A nanobody against Mucorales kynurenine formamidase

The starting design was a 124-residue nanobody: QVQLQESGGGLVQAGGSLKLSCTASGLTIRYYNMGWFRQIARKKREFVASITGFRGDTNYLDSVKGRFIISRDDAKNTLYLQMNSLKPEDTAVYYCAAAKPFLSSTIVESYAYWGQGTQVTVSS

Its target was kynurenine formamidase from Mucorales: MDITTHTFGAVDNPFKALDIYTPRTSTERTPLLVFIHGGAWRSEDKADHADLAEDLARKGFTVAAINYRLSLHEVPDQPPSVQHPAHIVDSLEAVEFLYRNPGRYDPSRIYLVGHSAGAHIAMMLVLDPTFKASYVRGIVGADGIYDIPLLVKTFPGYMDFIGQAFGLDKTKYLEASPVSKRASPIPPVLIVQSLEDTLIDVAQANAMANHLKSLNADVRLDTSVNGDHYEMLKTPEFVNLVTEFVREKERNC

Modelled complex:
């Protein structure tokens, strides 16, 4: 397996970098999976998920794991300079780089795989007309955040990370949520939710699935994967579900 | 099933040192904000030290800063608290805890998983 690191953007910035995992079996016809990490828009790095990227690559996919700028407090007691929609803008830039500069994969066969906050970003990339990556062939959301008002209502303490990423004006949270977006056409969507996740409950997955169904989208909700928020990514069941989804959609094209 | 198991408590003279350990199973501590809290009899649990998931940023109660060092060993899935220059006021039951991902590392309400505690007694 060949692993390469690339910078996307004008300046060498570790938050504007991606890793590409290319198995020896990859060709110019191989689908690309783009993994978008979570971390409440303020934590994690592409390298933290190398084991998942390798597991997916061993299924015969080329895999990219991307970074994006994080909402970090540069000055104590001041809001971060990086806030929504910067995480989405950077992720779009990364996916466009992969689309315009293909390695051993087919740029017409790009799938997004988002976890947690990364699932929010992935859904916004195809549902929000402002960011729409129209060449994306399918999306997997894993234990994702899709309805920010619902999240904060259910878990008021989550304002700690939501306020950091999106600001304190709650009246803007719905427009920042994929469940409010209606772009068309919508690629096929797989929503995966572990019922054992103690951070993100199934209400988020249900809200996203219901919204997509109301738009007549091709959506499947799967709750069979086990494990808490991070452990669910490490299961063979998750890797197998993503693999099955991609292979099914490739057969039907 | 998540389990947190503390060890290393005991009796020590003022000015002495102890190292507490907390071994986790059922979760990978690298991904979580991990913390040490202490409880003096009939009082609320008090934040002592934390280490954030991934980046490993540390926070300390002001009264222990410079004396206590939190660390983790990701390969052993084990959290540590090195306690130096111990004072009688440090006498308490010490708890290892794991927060829900990305919640504050310094407040007790953020913590979903708790060990059973280990007694530290500092004699004058």
């Amino acid at each position: 397996m060949d692993i390469t690191t690339h910078t996307f953007g004008a300046v060498d910035n570790p938050f504007k970098a991606l890793d590409i995992y290319t198995p020896r079996t990859s060709t110019e016809r191989t689908p690309l999976l783009v993994f978008i990490h979570g971390g409440a828009w303020r934590s994690e790095d592409k390298a933290d998920h190398a084991d998942l990227a390798e597991d997916l690559a061993r299924k015969g996919f080329t895999v990219a794991a991307i970074n994006y700028r994080l909402s970090l407090h540069e000055v104590p007691d001041q809001p971060p300079s990086v806030q929504h929609p910067a995480h989405i803008v950077d992720s779009l830039e990364a996916v466009e780089f992969l689309y315009r500069n293909p390695g051993r994969y087919d740029p017409s066969r790009i799938y997004l795989v988002g976890h947690s906050a990364g699932a929010h970003i992935a859904m916004m990339l195809v549902l929000d007309p402002t960011f729409k990556a129209s060449y994306v062939r399918g999306i997997v959301g894993a234990d994702g955040i899709y309805d920010i008002p619902l999240l904060v209502k259910t878990f008021p303490g989550y304002m700690d990370f939501i306020g950091q990423a999106f600001g304190l004006d709650k009246t803007k949270y719905l427009e920042a949520s994929p469940v409010s977006k209606r772009a068309s056409p919508i690629p096929p969507v797989l929503i995966v939710q572990s019922l054992e996740d103690t951070l993100i409950d199934v209400a988020q997955a249900n809200a996203m699935a219901n919204h997509l169904k109301s738009l007549n989208a091709d959506v499947r909700l799967d709750t069979s994967v086990n494990g808490d928020h991070y452990e669910m990514l490490k299961t063979p069941e998750f890797v197998n579900l993503v693999t099955e989804f991609v292979r099914e959609k490739e057969r039907n094209c | 099933q998540v389990q947190l198991q503390e060890s290393g408590g005991g009796l020590v003279q003022a000015g002495g040192s102890l190292k507490l350990s907390c071994t986790a199973s059922g979760l990978t501590i690298r991904y979580y904000n991990m913390g040490w809290f202490r409880q003096i009899a009939r009082k609320k649990r008090e934040f002592v030290a934390s280490i954030t998931g991934f980046r490993g940023d540390t926070n300390y109660l002001d009264s222990v800063k410079g004396r206590f060092i939190i660390s983790r060993d990701d390969a052993k899935n084990t959290l540590y608290l090195q306690m130096n220059s111990l004072k009688p006021e440090d006498t308490a039951v010490y708890y290892c805890a794991a927060a829900k991902p990305f919640l504050s590392s310094t407040i007790v309400e953020s913590y979903a998983y708790w060990g059973q505690g280990t007694q530290v007694t500092v004699s004058s």

Numbering is sequential along each chain, with no antibody scheme. All structures and binding outcomes were computational estimates, and none was measured.

All three binding loops met the target. In CDR1, Arg30 formed a salt bridge with target Asp48, Tyr31 lay against target Tyr230, and Thr28 and Tyr32 hydrogen-bonded to target Glu231. In CDR2, Phe54 rested on target Glu44, Asp48 and Tyr230. In CDR3, Pro101, Phe102 and Leu103 covered a largely hydrophobic patch including target Tyr158, Phe161 and Leu199, while Tyr113 hydrogen-bonded to target Asp228.

Trial 1. For variant Y31V, predicted target affinity was far higher than for the starting design. The smaller CDR1 side chain still touched target Tyr230. Elsewhere, binder Arg55 gained contact with target Ser43 and Leu72, and binder Lys100 with target Leu199, while binder Tyr32 and Phe102 lost hydrogen bonds to target Glu231 and Arg42, respectively. The gain may have come from the loops resettling more than from valine itself. Y31V became the running best.

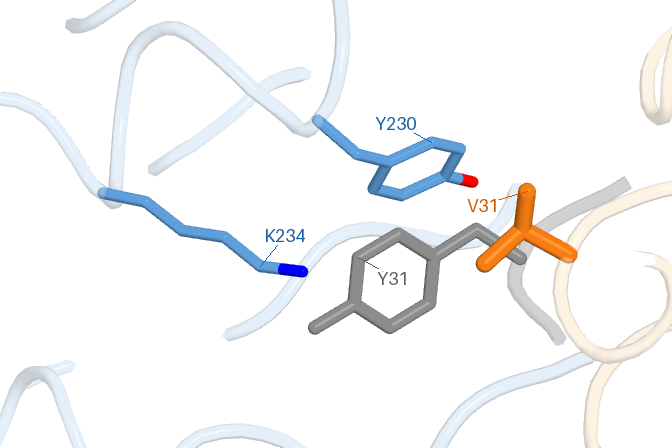
Y31V, with the old side chain in gray, the new one in orange, and target Tyr230 and Lys234 in blue. Only one of the repeated predictions is pictured each time, with dashes for its possible hydrogen bonds; the text goes by what most predictions agree on, which may be fewer bonds.

Trial 2. P101R, F102L and L103I together were predicted to be a large setback. In the running best, these CDR3 residues covered the hydrophobic patch, with Phe102 nestled among target Ala40, Tyr158, Phe161, Leu199, Ile200 and His229. The variant could not be placed reliably. Added charge and reshaped packing could both have contributed.

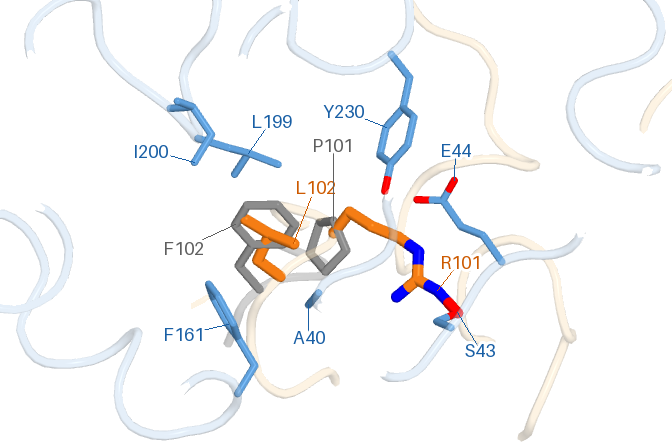
F102L and P101R near target Ala40, Glu44, Phe161 and Leu199.

Trial 3. For the F102D variant, the computed verdict was a severely impaired binder. No dependable binding geometry emerged. Aspartate probably left the hydrophobic pocket underfilled, and its charge would have been costly to take out of water.

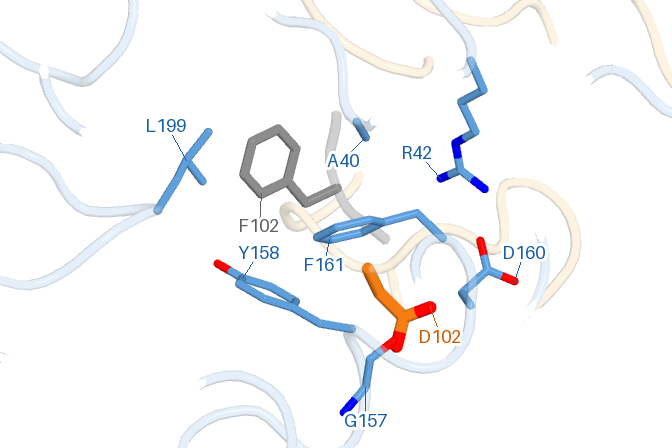
F102D laid onto the earlier design's pose, with target Ala40, Tyr158, Phe161 and Leu199.

Trial 4. With G53K, R55Y and S104N, predicted affinity was far lower than for the running best. In CDR2, Gly53 had made a backbone hydrogen bond to target Ser43, and Arg55 had leaned on target Ser43 and Leu72. Ser104 in CDR3 had only grazed target Asp160. The variant's position was uncertain. A long lysine replacing glycine may have crowded the loop, but no mutation was isolated.

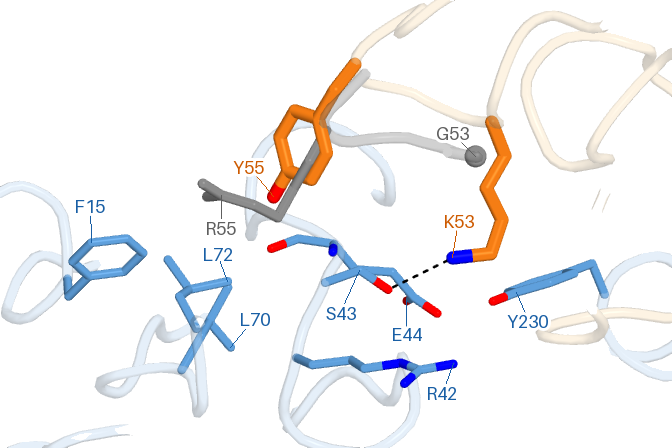
R55Y and G53K beside target Arg42, Ser43 and Leu72.

Trial 5. The combination of F54Y, K100L and P101K was modelled as a major setback. Binder Phe54 had sat against target Glu44, Asp48 and Tyr230, and binder Lys100 and Pro101 against target Leu199. The mutations added a hydroxyl to the CDR2 ring and moved a positive charge along CDR3. Without a trustworthy model of the complex, their effects could not be separated.

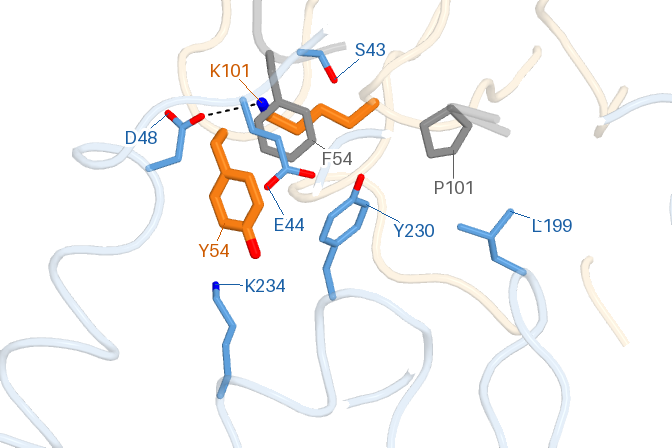
P101K and F54Y with target Glu44, Asp48, Leu199 and Tyr230.

Trial 6. The predicted verdict on F54M was a much weaker binder. Methionine kept this CDR2 position hydrophobic, yet the nanobody found no well-defined seat. This suggested that the surface formed by target Glu44, Asp48 and Tyr230 suited a flat, rigid ring better than a flexible chain.

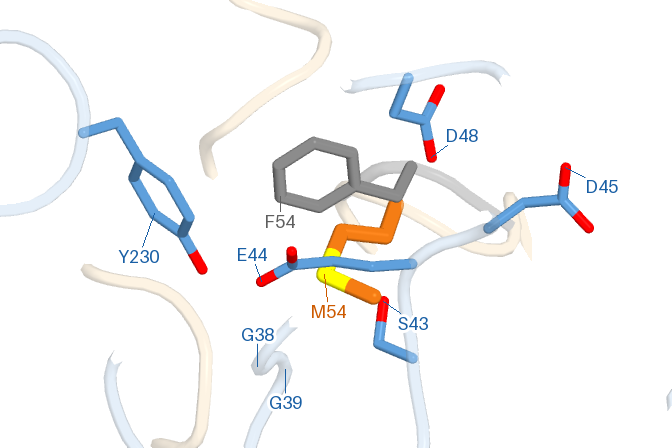
F54M laid onto the earlier design's pose, with target Glu44, Asp48 and Tyr230.

Trial 7. Variant P101I had higher predicted affinity than the running best. Binder Pro101 had touched target Leu199, whereas Ile101 made a backbone hydrogen bond to target Arg42. Removing the proline ring may have freed the CDR3 backbone to make that bond while keeping the position nonpolar. P101I was carried forward with Y31V.

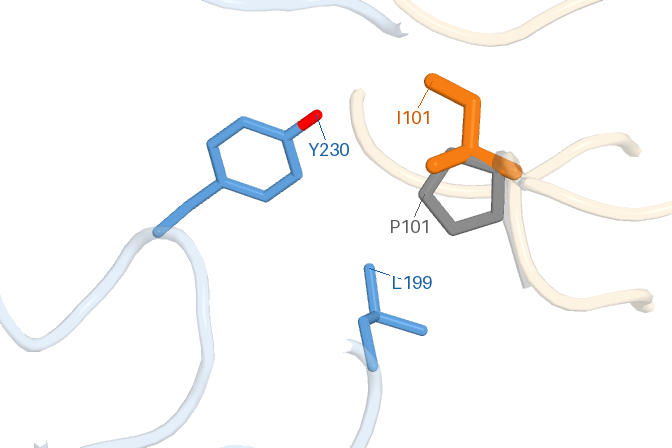
P101I beside target Leu199 and Tyr230.

Trial 8. R30K, F102L and L103P were computed to be a substantial setback. Binder Arg30 had paired with target Asp48, Phe102 had filled its pocket, and Leu103 had lain on target Gly157 and Tyr158. The new contacts could not be assigned with confidence. Losing the aromatic ring and constraining CDR3 with proline were both plausible causes.

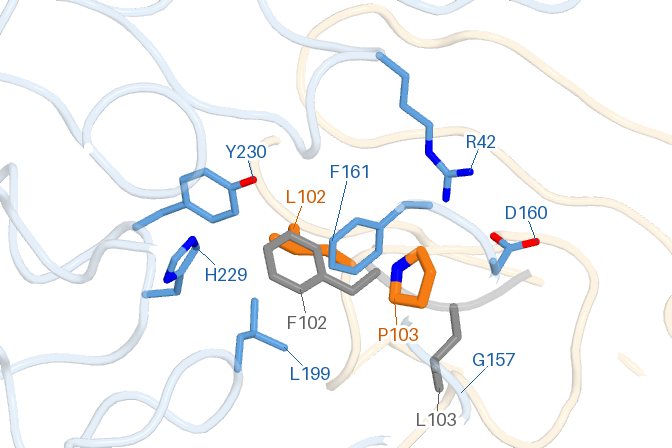
F102L and L103P near target Gly157, Phe161, Leu199 and His229.

Trial 9. For R30K alone, the predicted verdict was a roughly equivalent binder. Lysine preserved the CDR1 salt bridge to target Asp48, so either positive side chain appeared to serve. This also pointed to the CDR3 mutations as the likelier trouble in trial 8. The running best kept Arg30.

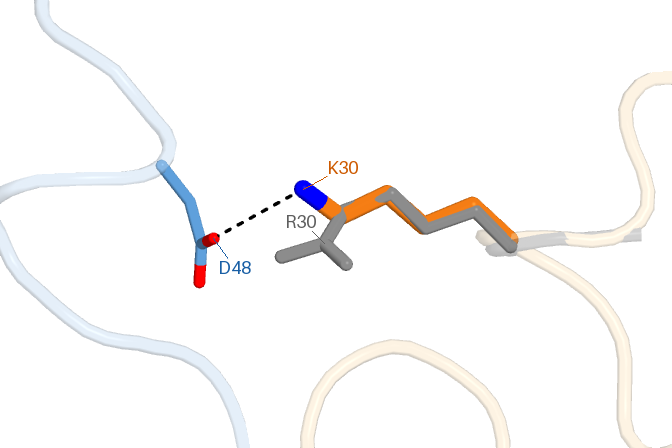
R30K opposite target Asp48.

Trial 10. With F102I, modelled affinity fell far below that of the running best. The variant had no reliable placement on the target. Isoleucine is hydrophobic, but it is smaller than phenylalanine and branches near the backbone. The pocket lined by target Tyr158, Phe161 and His229 apparently depended on the ring's size and shape as well as its hydrophobicity.

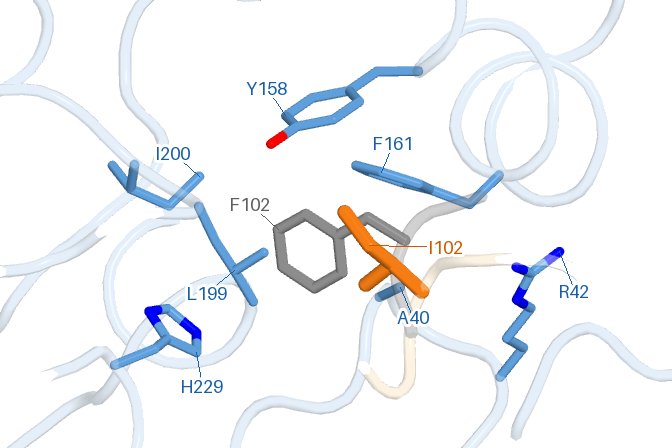
F102I among target Tyr158, Phe161, Leu199, Ile200 and His229.

Trial 11. I101E was predicted to be a serious setback. Binder Glu101 kept the backbone hydrogen bond to target Arg42 and added packing and a hydrogen bond with target Tyr230. However, it also brought a negative charge close to target Glu44. That repulsion, with the cost of partly burying a carboxylate, probably outweighed the added contacts.

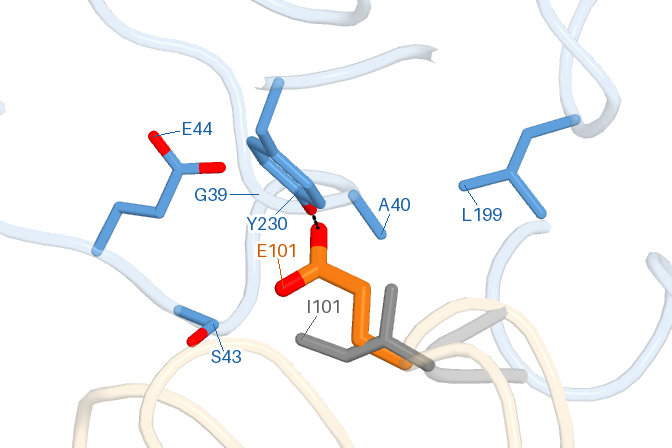
I101E with target Ser43, Glu44, Leu199 and Tyr230.

Trial 12. For F54V, I101K and F102Y together, the computed verdict was a greatly impaired binder. No convincing arrangement of the complex was found. Valine removed the ring beside target Tyr230, lysine put a positive charge on the residue that had bonded to target Arg42, and tyrosine added a hydroxyl to the pocket-filling ring. Any of these could have been responsible.

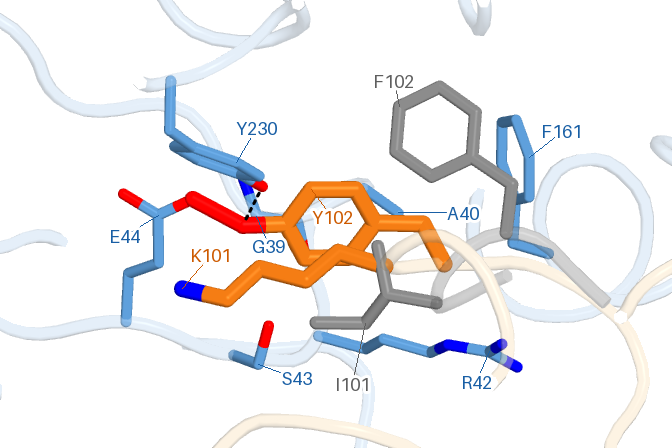
F102Y and I101K near target Arg42, Glu44, Phe161 and Tyr230.

Trial 13. Variant L103R had far lower predicted affinity than the running best. Binder Leu103 had packed against target Gly157 and Tyr158, whereas arginine only brushed target Arg42 and Asp160. Backbone hydrogen bonds from binder Ile101 to target Arg42 and from binder Ser104 to target Asp160 were also lost. The long, charged side chain seemed to sacrifice packing and unsettle its CDR3 neighbours.

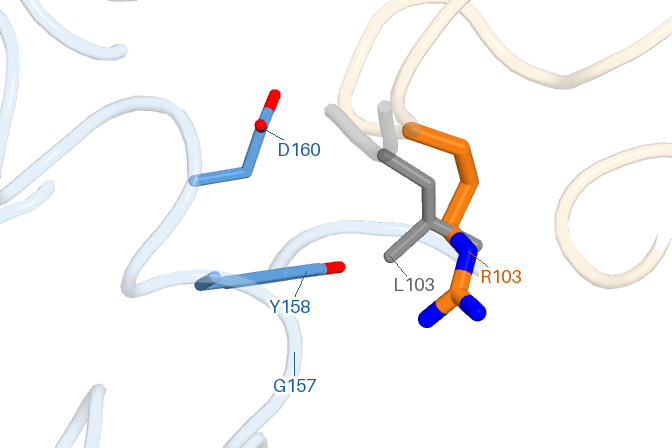
L103R beside target Gly157, Tyr158 and Asp160.

Trial 14. L103F was modelled as a large setback. Phenylalanine retained contact with target Tyr158 but not Gly157, and the hydrogen bond from binder Lys100 to target Thr198 no longer involved that residue's backbone. Leucine may have fitted better, although these small changes did not explain the size of the drop.

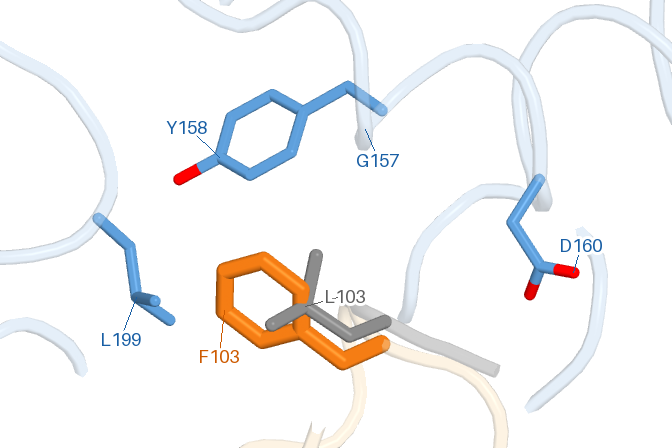
L103F beside target Gly157, Tyr158, Asp160 and Leu199.

Trial 15. The predicted verdict on V31T, I101T and F102L was a far poorer binder. Polar threonines replaced the residues that had contacted target Tyr230 and Arg42, and the resulting binding geometry was uncertain. Loss of the binder's Phe102 ring was a reasonable suspect given trials 3 and 10, although F102L was not tested alone.

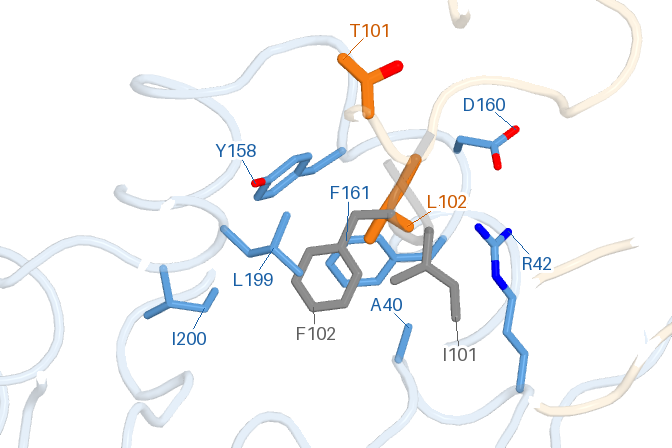
F102L and I101T laid onto the earlier design's pose, with target Arg42, Tyr158, Phe161 and Leu199.

Trial 16. With G26T, R30K and V31Y, predicted affinity was higher than for the running best. In CDR1, position 26 made no consistent target contact before or after, and Lys30 kept the salt bridge to target Asp48. The restored Tyr31 lay on target Tyr230, as valine had, but also touched target Glu231 and hydrogen-bonded to target Lys234. Those contacts, which tyrosine had lacked at the start, may have helped, but its contribution was not isolated. All three mutations were kept.

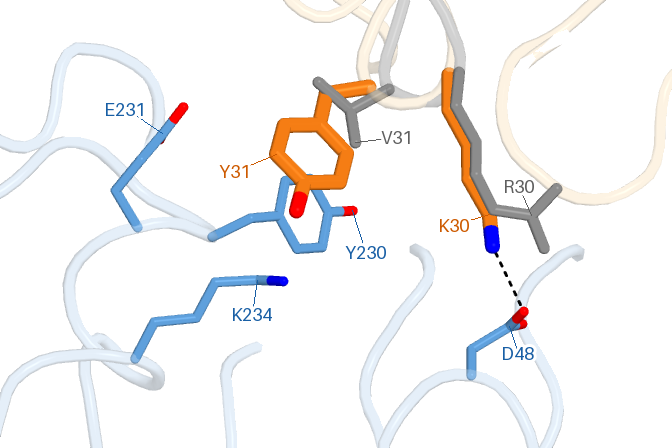
V31Y and R30K with target Asp48, Tyr230, Glu231 and Lys234.

The best design overall came from trial 16 and differed from the start by G26T, R30K and P101I. Its interface was modelled with confidence, and its predicted binding was far better than the starting design's.

Its sequence was: QVQLQESGGGLVQAGGSLKLSCTASTLTIKYYNMGWFRQIARKKREFVASITGFRGDTNYLDSVKGRFIISRDDAKNTLYLQMNSLKPEDTAVYYCAAAKIFLSSTIVESYAYWGQGTQVTVSS

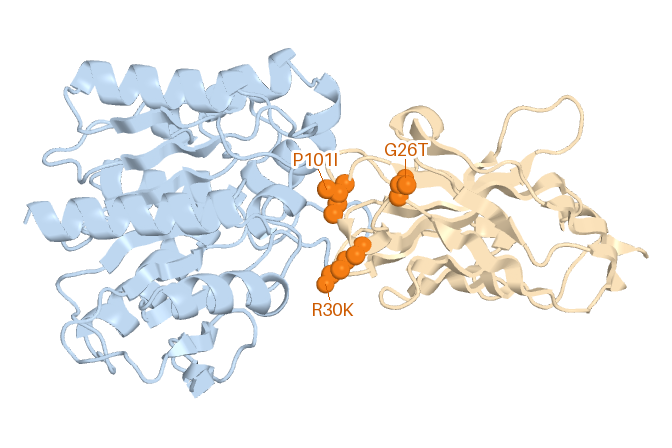
The whole final complex, with the target in pale blue, the binder in pale orange, and side chains that differ from the start as orange spheres.

Against this target, the predictions favored an interface carried by binder Phe102 in the hydrophobic pocket, Phe54 against target Glu44, Asp48 and Tyr230, and Leu103 on target Gly157 and Tyr158. Shape appeared to matter at all three, since even hydrophobic replacements fared badly. At binder position 101, they favored isoleucine over proline or glutamate. At position 30, either arginine or lysine paired with target Asp48. Position 31 seemed to depend on context, with valine favored early and tyrosine present in the best design, both touching target Tyr230. The predictions argued against removing either phenylalanine ring, putting charge at binder positions 102 or 103, or placing a carboxylate beside target Glu44, even when it brought extra contacts.